User: The target is a bacterial protein containing a SpoU-type tRNA/rRNA methyltransferase domain. Its sequence is: MTTTTLALPTTGEPRRGYFAIGIYATKTSRNVGMLWRAAALYGAAFVFTVGARYRHQATDTCKTPLHTPLLHFCDLEDLVEHLPHACQLVGVEMSENAVPLTRFVHPARAAYLLGAEDTGLPAPVLDRCHTLLTVPTMLPISLNVAVAGSITLYDRHAKAVAR

The starting design is a 93-residue minibinder: RVDELEFLEAVAYQAREKGVDPDVLADMGLKYFEAMADYDPEREATVSKSSLKFFLRQLFGLPEDVDVDEVMEEAKEEGMSEFVERWRRRRRR

Modelled complex:
């Protein structure tokens, strides 16, 4: 159940698959590459990174799965300014305030934001998210960031099909 | 406002100028366009010129002061409308 849904415009419903997913303060290109492939296969509009030290050029994107764009934002404000209209920012984090994925209702337009494995999402970033979700695990150890993202996207897909 | 053809023309043109495969960048451009487009049931989808500028700068590293209108005009002059039409046919289905 989402509790912070903003009023949406009346100009129409977004089509299935209008979502983006990305990593805050990414540390490794391997995690970006793994997430990028999963996101492309689930129909993401784009994959993104947030952080001033990480950039891709057009030539890097020519070898990516299903030609899904990778966009780079220098900080969180930059990301928020460039989100699609009415897109909700969804933090994926192990937090007591997060909705477990099993009960999470995915917004029609969503940007999923994952934290780097060693730092997660800082409190100021969490405060900017419209909602938070957590991927439940049997042990209190965080999942690899690309794995957590892939599970989240599968859940979005599965729930869309079941509805 | 920028419609889908104009958007893709500009993206494909810049890809060619930078020596990157225009088919690949047109594919990426369409995904971004569809996410960002304003929908009006009575009209074709459009995006703002600032959205086109952002995408071009992200993918090709163009300067902040790039003139998007000039890029769009050059794309038409260099035959990118024909390229986009052929690209659309190759994507059939």
């Amino acid at each position: 159940m989402t509790t912070t849904t903003l009023a949406l415009p009346t100009t129409g419903e977004p089509r299935r698959g209008y979502f983006a997913i990305g990593i805050y303060a990414t540390k490794t290109s391997r995690n970006v590459g793994m997430l990028w492939r999963a996101a492309a296969l689930y129909g993401a509009a784009f994959v993104f990174t947030v952080g001033a030290r990480y950039r891709h050029q057009a030539t890097d994107t020519c070898k990516t799965p299903l030609h899904t764009p990778l966009l780079h934002f220098c900080d969180l404000e930059d990301l928020v300014e460039h989100l699609p209209h009415a897109c909700q920012l969804v933090g994926v984090e192990m937090s007591e305030n997060a909705v477990p994925l099993t009960r999470f209702v995915h917004p029609a337009r969503a940007a999923y934001l994952l934290g780097a494995e060693d730092t997660g999402l800082p409190a100021p970033v969490l405060d900017r998210c419209h909602t938070l979700l957590t991927v439940p695990t049997m042990l209190p150890i965080s999942l690899n960031v690309a794995v957590a993202g892939s599970i989240t996207l599968y859940d979005r897909h599965a729930k869309a099909v079941a509805r | 406002r920028v419609d889908e053809l104009e958007f893709l023309e500009a993206v494909a043109y810049q890809a060619r100028e930078k020596g990157v495969d225009p088919d690949v960048l047109a594919d990426m451009g369409l995904k971004y366009f569809e996410a960002m487009a304003d929908y009006d049931p009575e009209r074709e989808a459009t995006v703002s010129k600032s959205s086109l500028k952002f995408f071009l700068r992200q993918l090709f590293g163009l300067p902040e002061d790039v003139d998007v209108d000039e890029v769009m005009e050059e794309a038409k002059e260099e035959g990118m409308s024909e390229f986009v039409e052929r690209w659309r046919r190759r994507r059939r289905r």

Where does it sit on the target?

Expert: Binder helices 2 and 3 lie against the target's L66 to P69 loop, the strand from L70 to F73, and a patch around H82 and P84. Every structure and outcome here is a computed prediction, with no binding measurements behind it.

User: What happens with E34R and F60L in the binder?

Expert: The design ranks higher and becomes the parent sequence. On helix 2, E34 forms a salt bridge with target R15, whereas R34 has no lasting partner. On helix 3, F60 grazes target A58, and L60 lets go. Binder K31 gains contact with target A45, while binder F55 and L59 loosen their contacts. These mostly lost interactions do not explain the improvement.

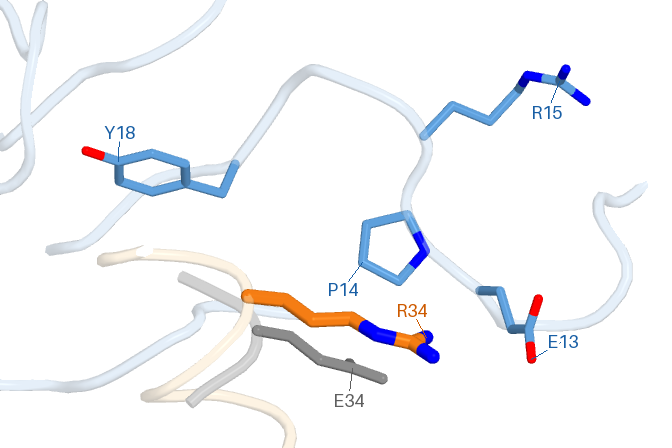
E34R is shown with the old side chain in gray, the new one in orange, and target E13, P14, R15 and Y18 in blue. Dashes in these pictures mark polar contacts in a single prediction; only those that persist from model to model count as bonds in the text.

User: How about Y32E with A35V?

Expert: That step ranks far lower. In the parent sequence, these helix 2 residues rest on target strands, Y32 against L71 and A35 against Y18. The variant cannot be placed reliably, so its contacts are unknown. A charge beside leucine or extra bulk beside tyrosine could each be responsible.

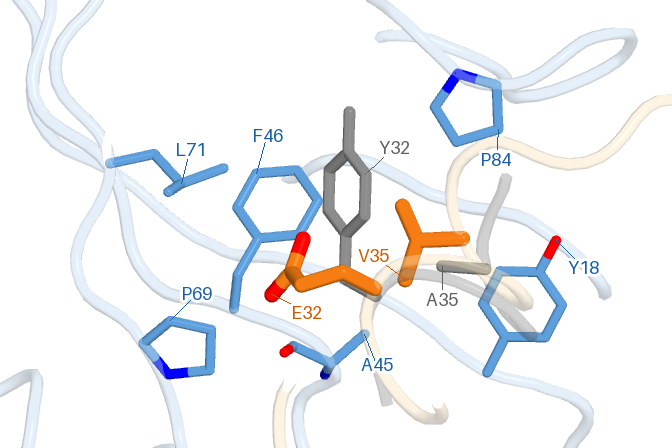
A35V and Y32E are shown with target residues including Y18, F46 and L71.

User: What do L25R and F54D do?

Expert: They are predicted to be very harmful, leaving no dependable model of the complex. Binder L25 only brushes target T61, but F54 on helix 3 sits against the rings of target F73 and H82. A small, charged aspartate is probably a poor substitute there, though the new arginine may also contribute.

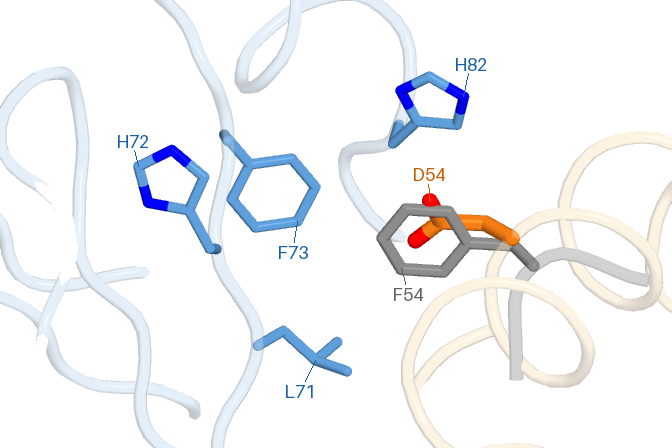
F54D is shown with target L71, H72, F73 and H82.

User: And D38E with L59I?

Expert: The pair is predicted to be harmless, ranking about level, and is not carried forward. In a binder loop, D38 skims target R109, while the longer E38 lies against target H85 and hydrogen bonds to it. On helix 3, I59 meets target T61 and L71 more fully than leucine does. These added contacts bring no clear advantage.

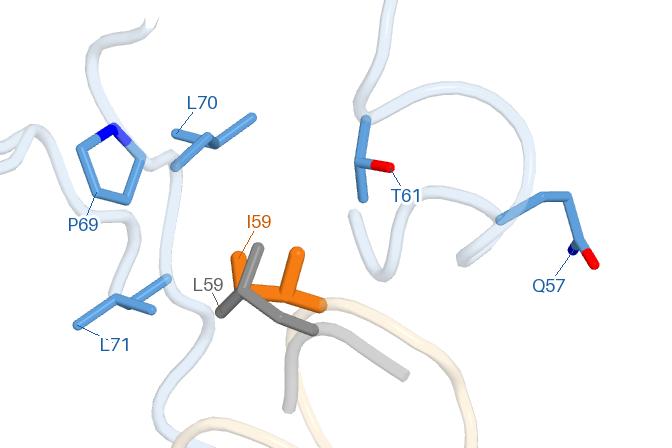
L59I appears alongside target Q57, T61, P69, L70 and L71.

User: What about F54Y and Q58I?

Expert: This variant underperforms badly in silico, and its placement is uncertain. In the parent sequence, F54 meets target F73 and H82, while Q58 lies along target L71 and H72 and hydrogen bonds to the H72 backbone. An isoleucine side chain cannot make that bond, and tyrosine adds a hydroxyl that needs room. Either could matter.

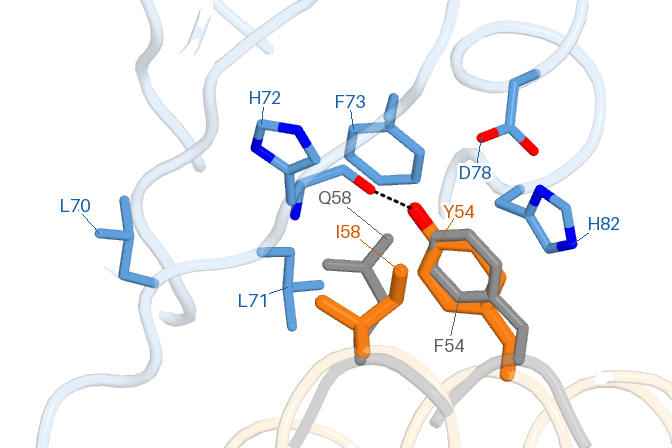
F54Y and Q58I are shown with target L70 to F73, D78 and H82.

User: How do M28K and R34Q fare?

Expert: They rank much lower. M28 on helix 2 touches target T61, T64, H67 and P69, and lysine keeps only H67 and P69. The binder moves, and its K31 loses a hydrogen bond to target T68. Binder Q34 does gain one to target R16, but a positive charge at position 28 may cost more than that returns.

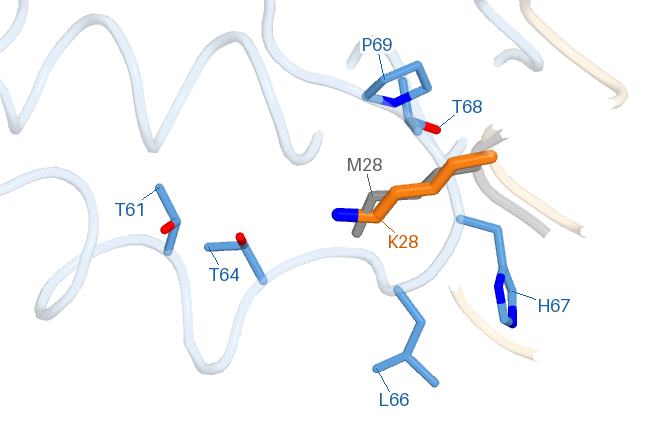
M28K is shown beside target T61, T64 and L66 to P69.

User: What comes of D27N with F54L?

Expert: The step is computed to be strongly unfavorable. Binder N27 stays against target H67 but lacks the hydrogen bond that aspartate makes. Binder L54 still reaches target F73 and H82, although the binder settles differently. The missing bond or the missing aromatic ring could account for the drop.

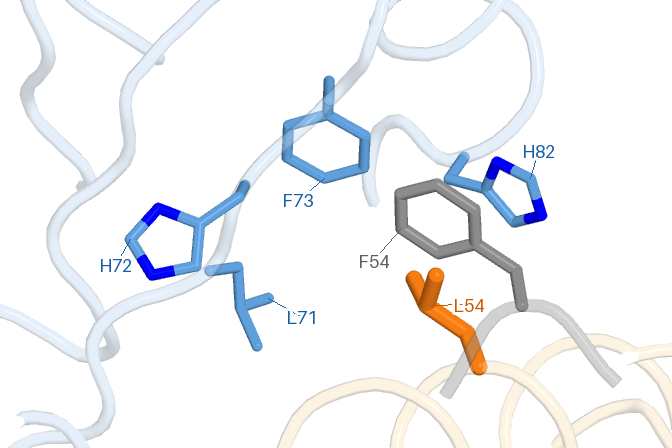
F54L appears with target L71, H72, F73 and H82.

User: Suppose the changes are Y39Q and L59H?

Expert: Together they are predicted to be very harmful. The binder's loop residue Y39 leans on target R109, which glutamine hardly reaches. Where L59 lightly touches target T61 and L71, H59 presses on T61 and hydrogen bonds to the L70 backbone. However, binder K31 loses both its contact with target A45 and its bond to T68, so the losses plausibly outweigh the gains.

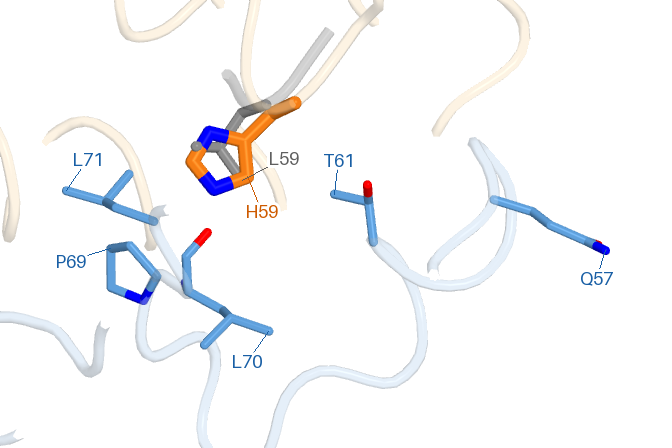
L59H is shown with target Q57, T61, P69, L70 and L71.

User: Where do D21E and M28N leave the design?

Expert: It underperforms by a wide margin in silico, with no reliable placement on the target. D21, in a binder loop, only grazes target C62, while M28 spans target T61, T64, H67 and P69. Asparagine may be too short to cover that surface and is a poor helix former, though D21E could share the blame.

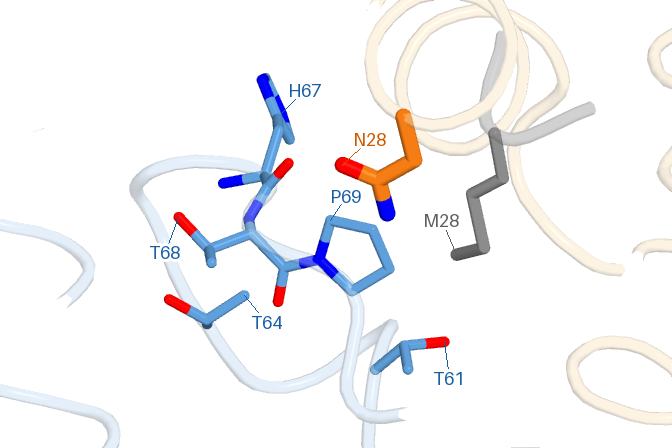
M28N is shown with target T61, T64, H67, T68 and P69.

User: And Y39V with F55V?

Expert: This design ranks far below the parent sequence. Binder V39 keeps just a trace of tyrosine's contact with target R109, and on helix 3, V55 loses phenylalanine's light touch on target P69. Valine may be too short to replace these rings, and its branching is also less suited to a helix.

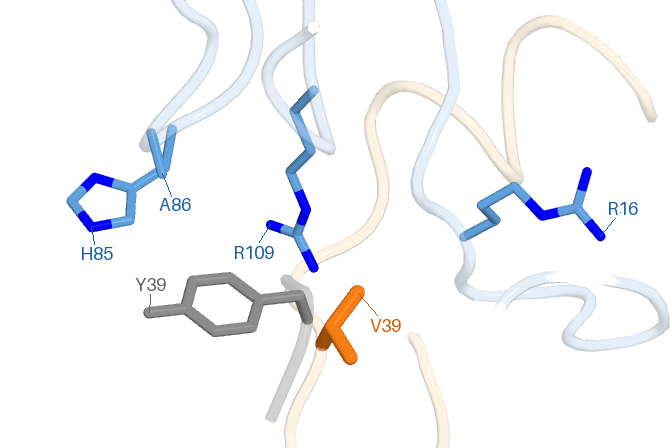
Y39V is shown near target R16, H85, A86 and R109.

User: What is the effect of D21I and Q58I?

Expert: It is computed to be highly unfavorable, and no trustworthy arrangement emerges. Binder D21 has only its faint contact with target C62, whereas Q58 hydrogen bonds to the backbone of target H72. Both variants carrying Q58I fare alike, which suggests that this bond matters, though neither tests the change alone.

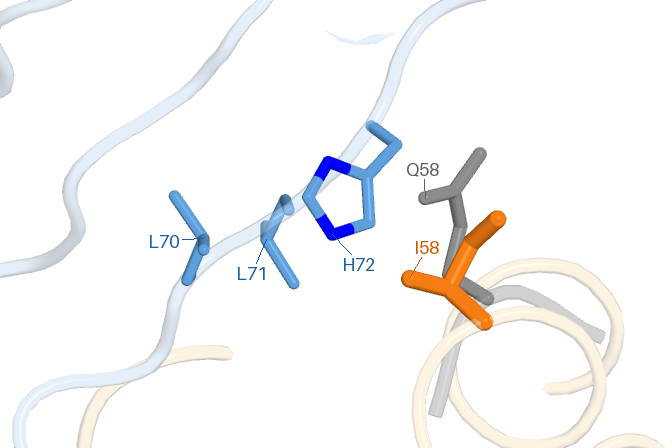
Q58I appears beside target L70, L71 and H72.

User: What if D21I comes with M36I?

Expert: That design ranks much lower. Binder I21 loses the faint contact with target C62, and I36 on helix 2 rests on target P84 just as methionine does. Binder K31 also slips off target A45. Such modest differences do not readily explain so large a drop.

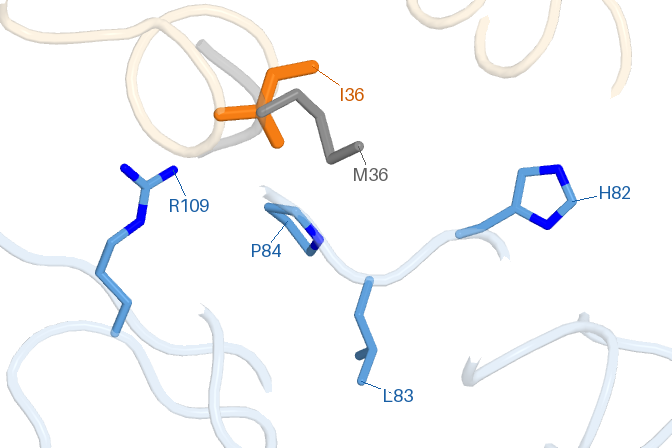
M36I is shown with target H82, L83, P84 and R109.

User: How about M28Q and A37S?

Expert: The variant outperforms the parent sequence in silico and takes its place. Binder Q28 gives up target T61 and T64 but keeps H67 and P69, adds T68, and hydrogen bonds to the L66 backbone. Also on helix 2, S37 loses alanine's slight contact with target R109. The binder repositions, bringing its F55 against target P69. Glutamine is longer than asparagine and, unlike lysine, neutral, which may suit this loop, although its effect cannot be separated from that of A37S.

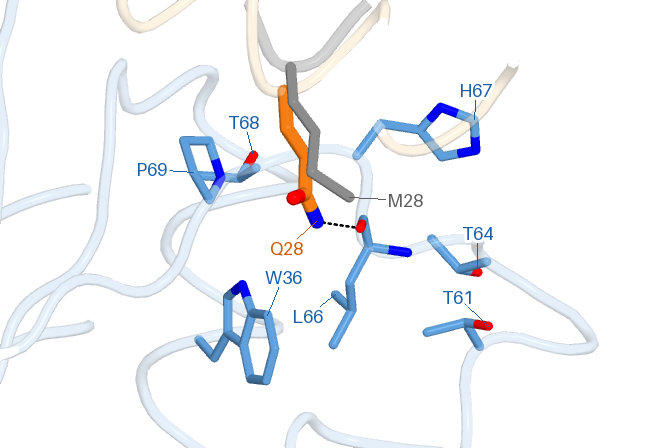
M28Q is shown with target W36, T61, T64 and L66 to P69.

User: What do E4R and P22I do?

Expert: They are predicted to be harmful. Neither position 4 on helix 1 nor position 22 on helix 2 has a lasting target contact before or after. Binder F54 gains target L71, while binder F55 loses target P69. The effect is probably indirect, perhaps through the binder's fold or charge.

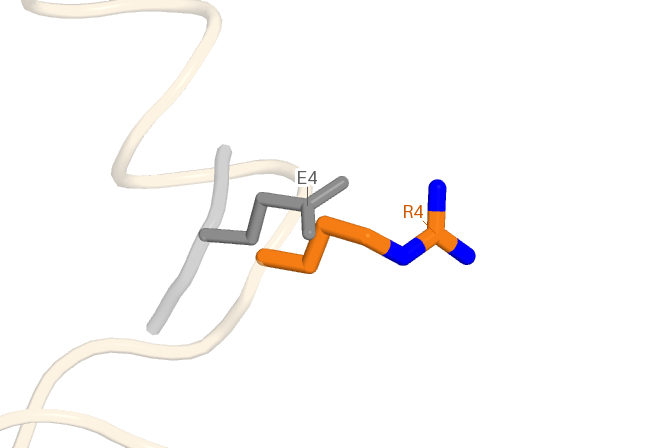
E4R is shown with no target residue near enough to be drawn.

User: And E4R with R34E?

Expert: This step is computed to be unfavorable. Binder E34 forms a salt bridge with target R16 where arginine has no partner, and position 4 remains away from the target. The contacts do not explain the decline. E4R is a suspect because both its variants rank lower, but it is never tested alone.

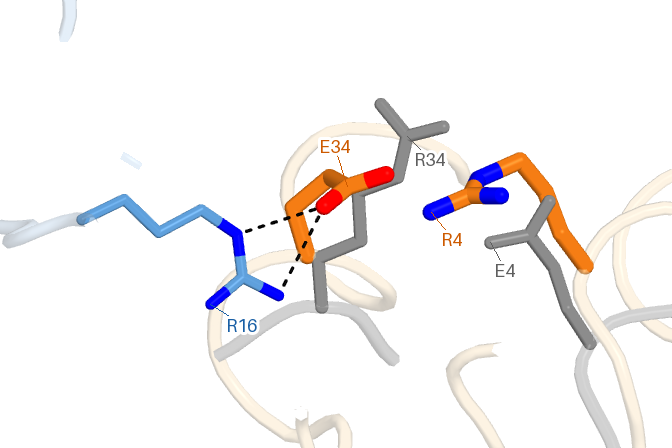
R34E and E4R are shown with target R16.

User: Which design is best overall?

Expert: The one carrying M28Q, E34R, A37S and F60L, which ranks far higher than the start and has a confidently predicted interface. Its sequence is: RVDELEFLEAVAYQAREKGVDPDVLADQGLKYFRAMSDYDPEREATVSKSSLKFFLRQLLGLPEDVDVDEVMEEAKEEGMSEFVERWRRRRRR

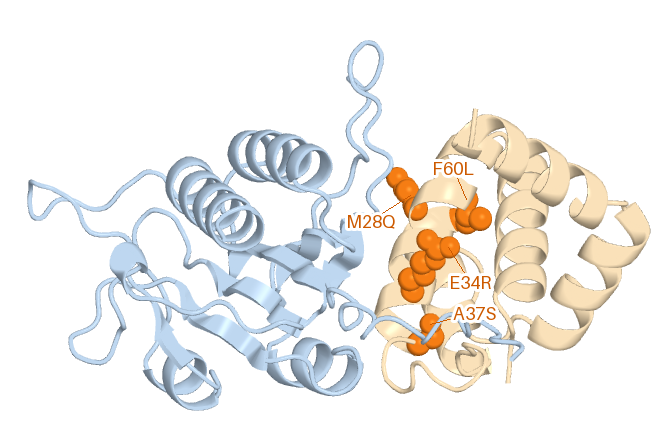
The final complex is shown with the target in pale blue, the binder in pale orange, and side chains that differ from the start as orange spheres.

User: What does this target want from a binder?

Expert: The predictions favor polar helix 2 side chains that hydrogen bond to the target's L66 to P69 loop: aspartate at 27, glutamine at 28 and lysine at 31. Further along, binder Y32, A35 and M36 offer nonpolar surfaces to target L71, Y18 and P84, respectively. In the following loop, D38 forms a salt bridge with target R109, and Y39 rests on target H85. On helix 3, the predictions favor phenylalanine at 54 against target F73 and H82, glutamine at 58 for the target's H72 backbone, and large hydrophobic residues at 55 and 59 beside target P69.

Because the changes come in pairs, what to avoid is an inference. The predictions disfavor designs with acids at binder positions 32 or 54, tyrosine or leucine at 54, lysine or asparagine at 28, isoleucine at 36 or 58, or smaller replacements for the rings at 39 and 55.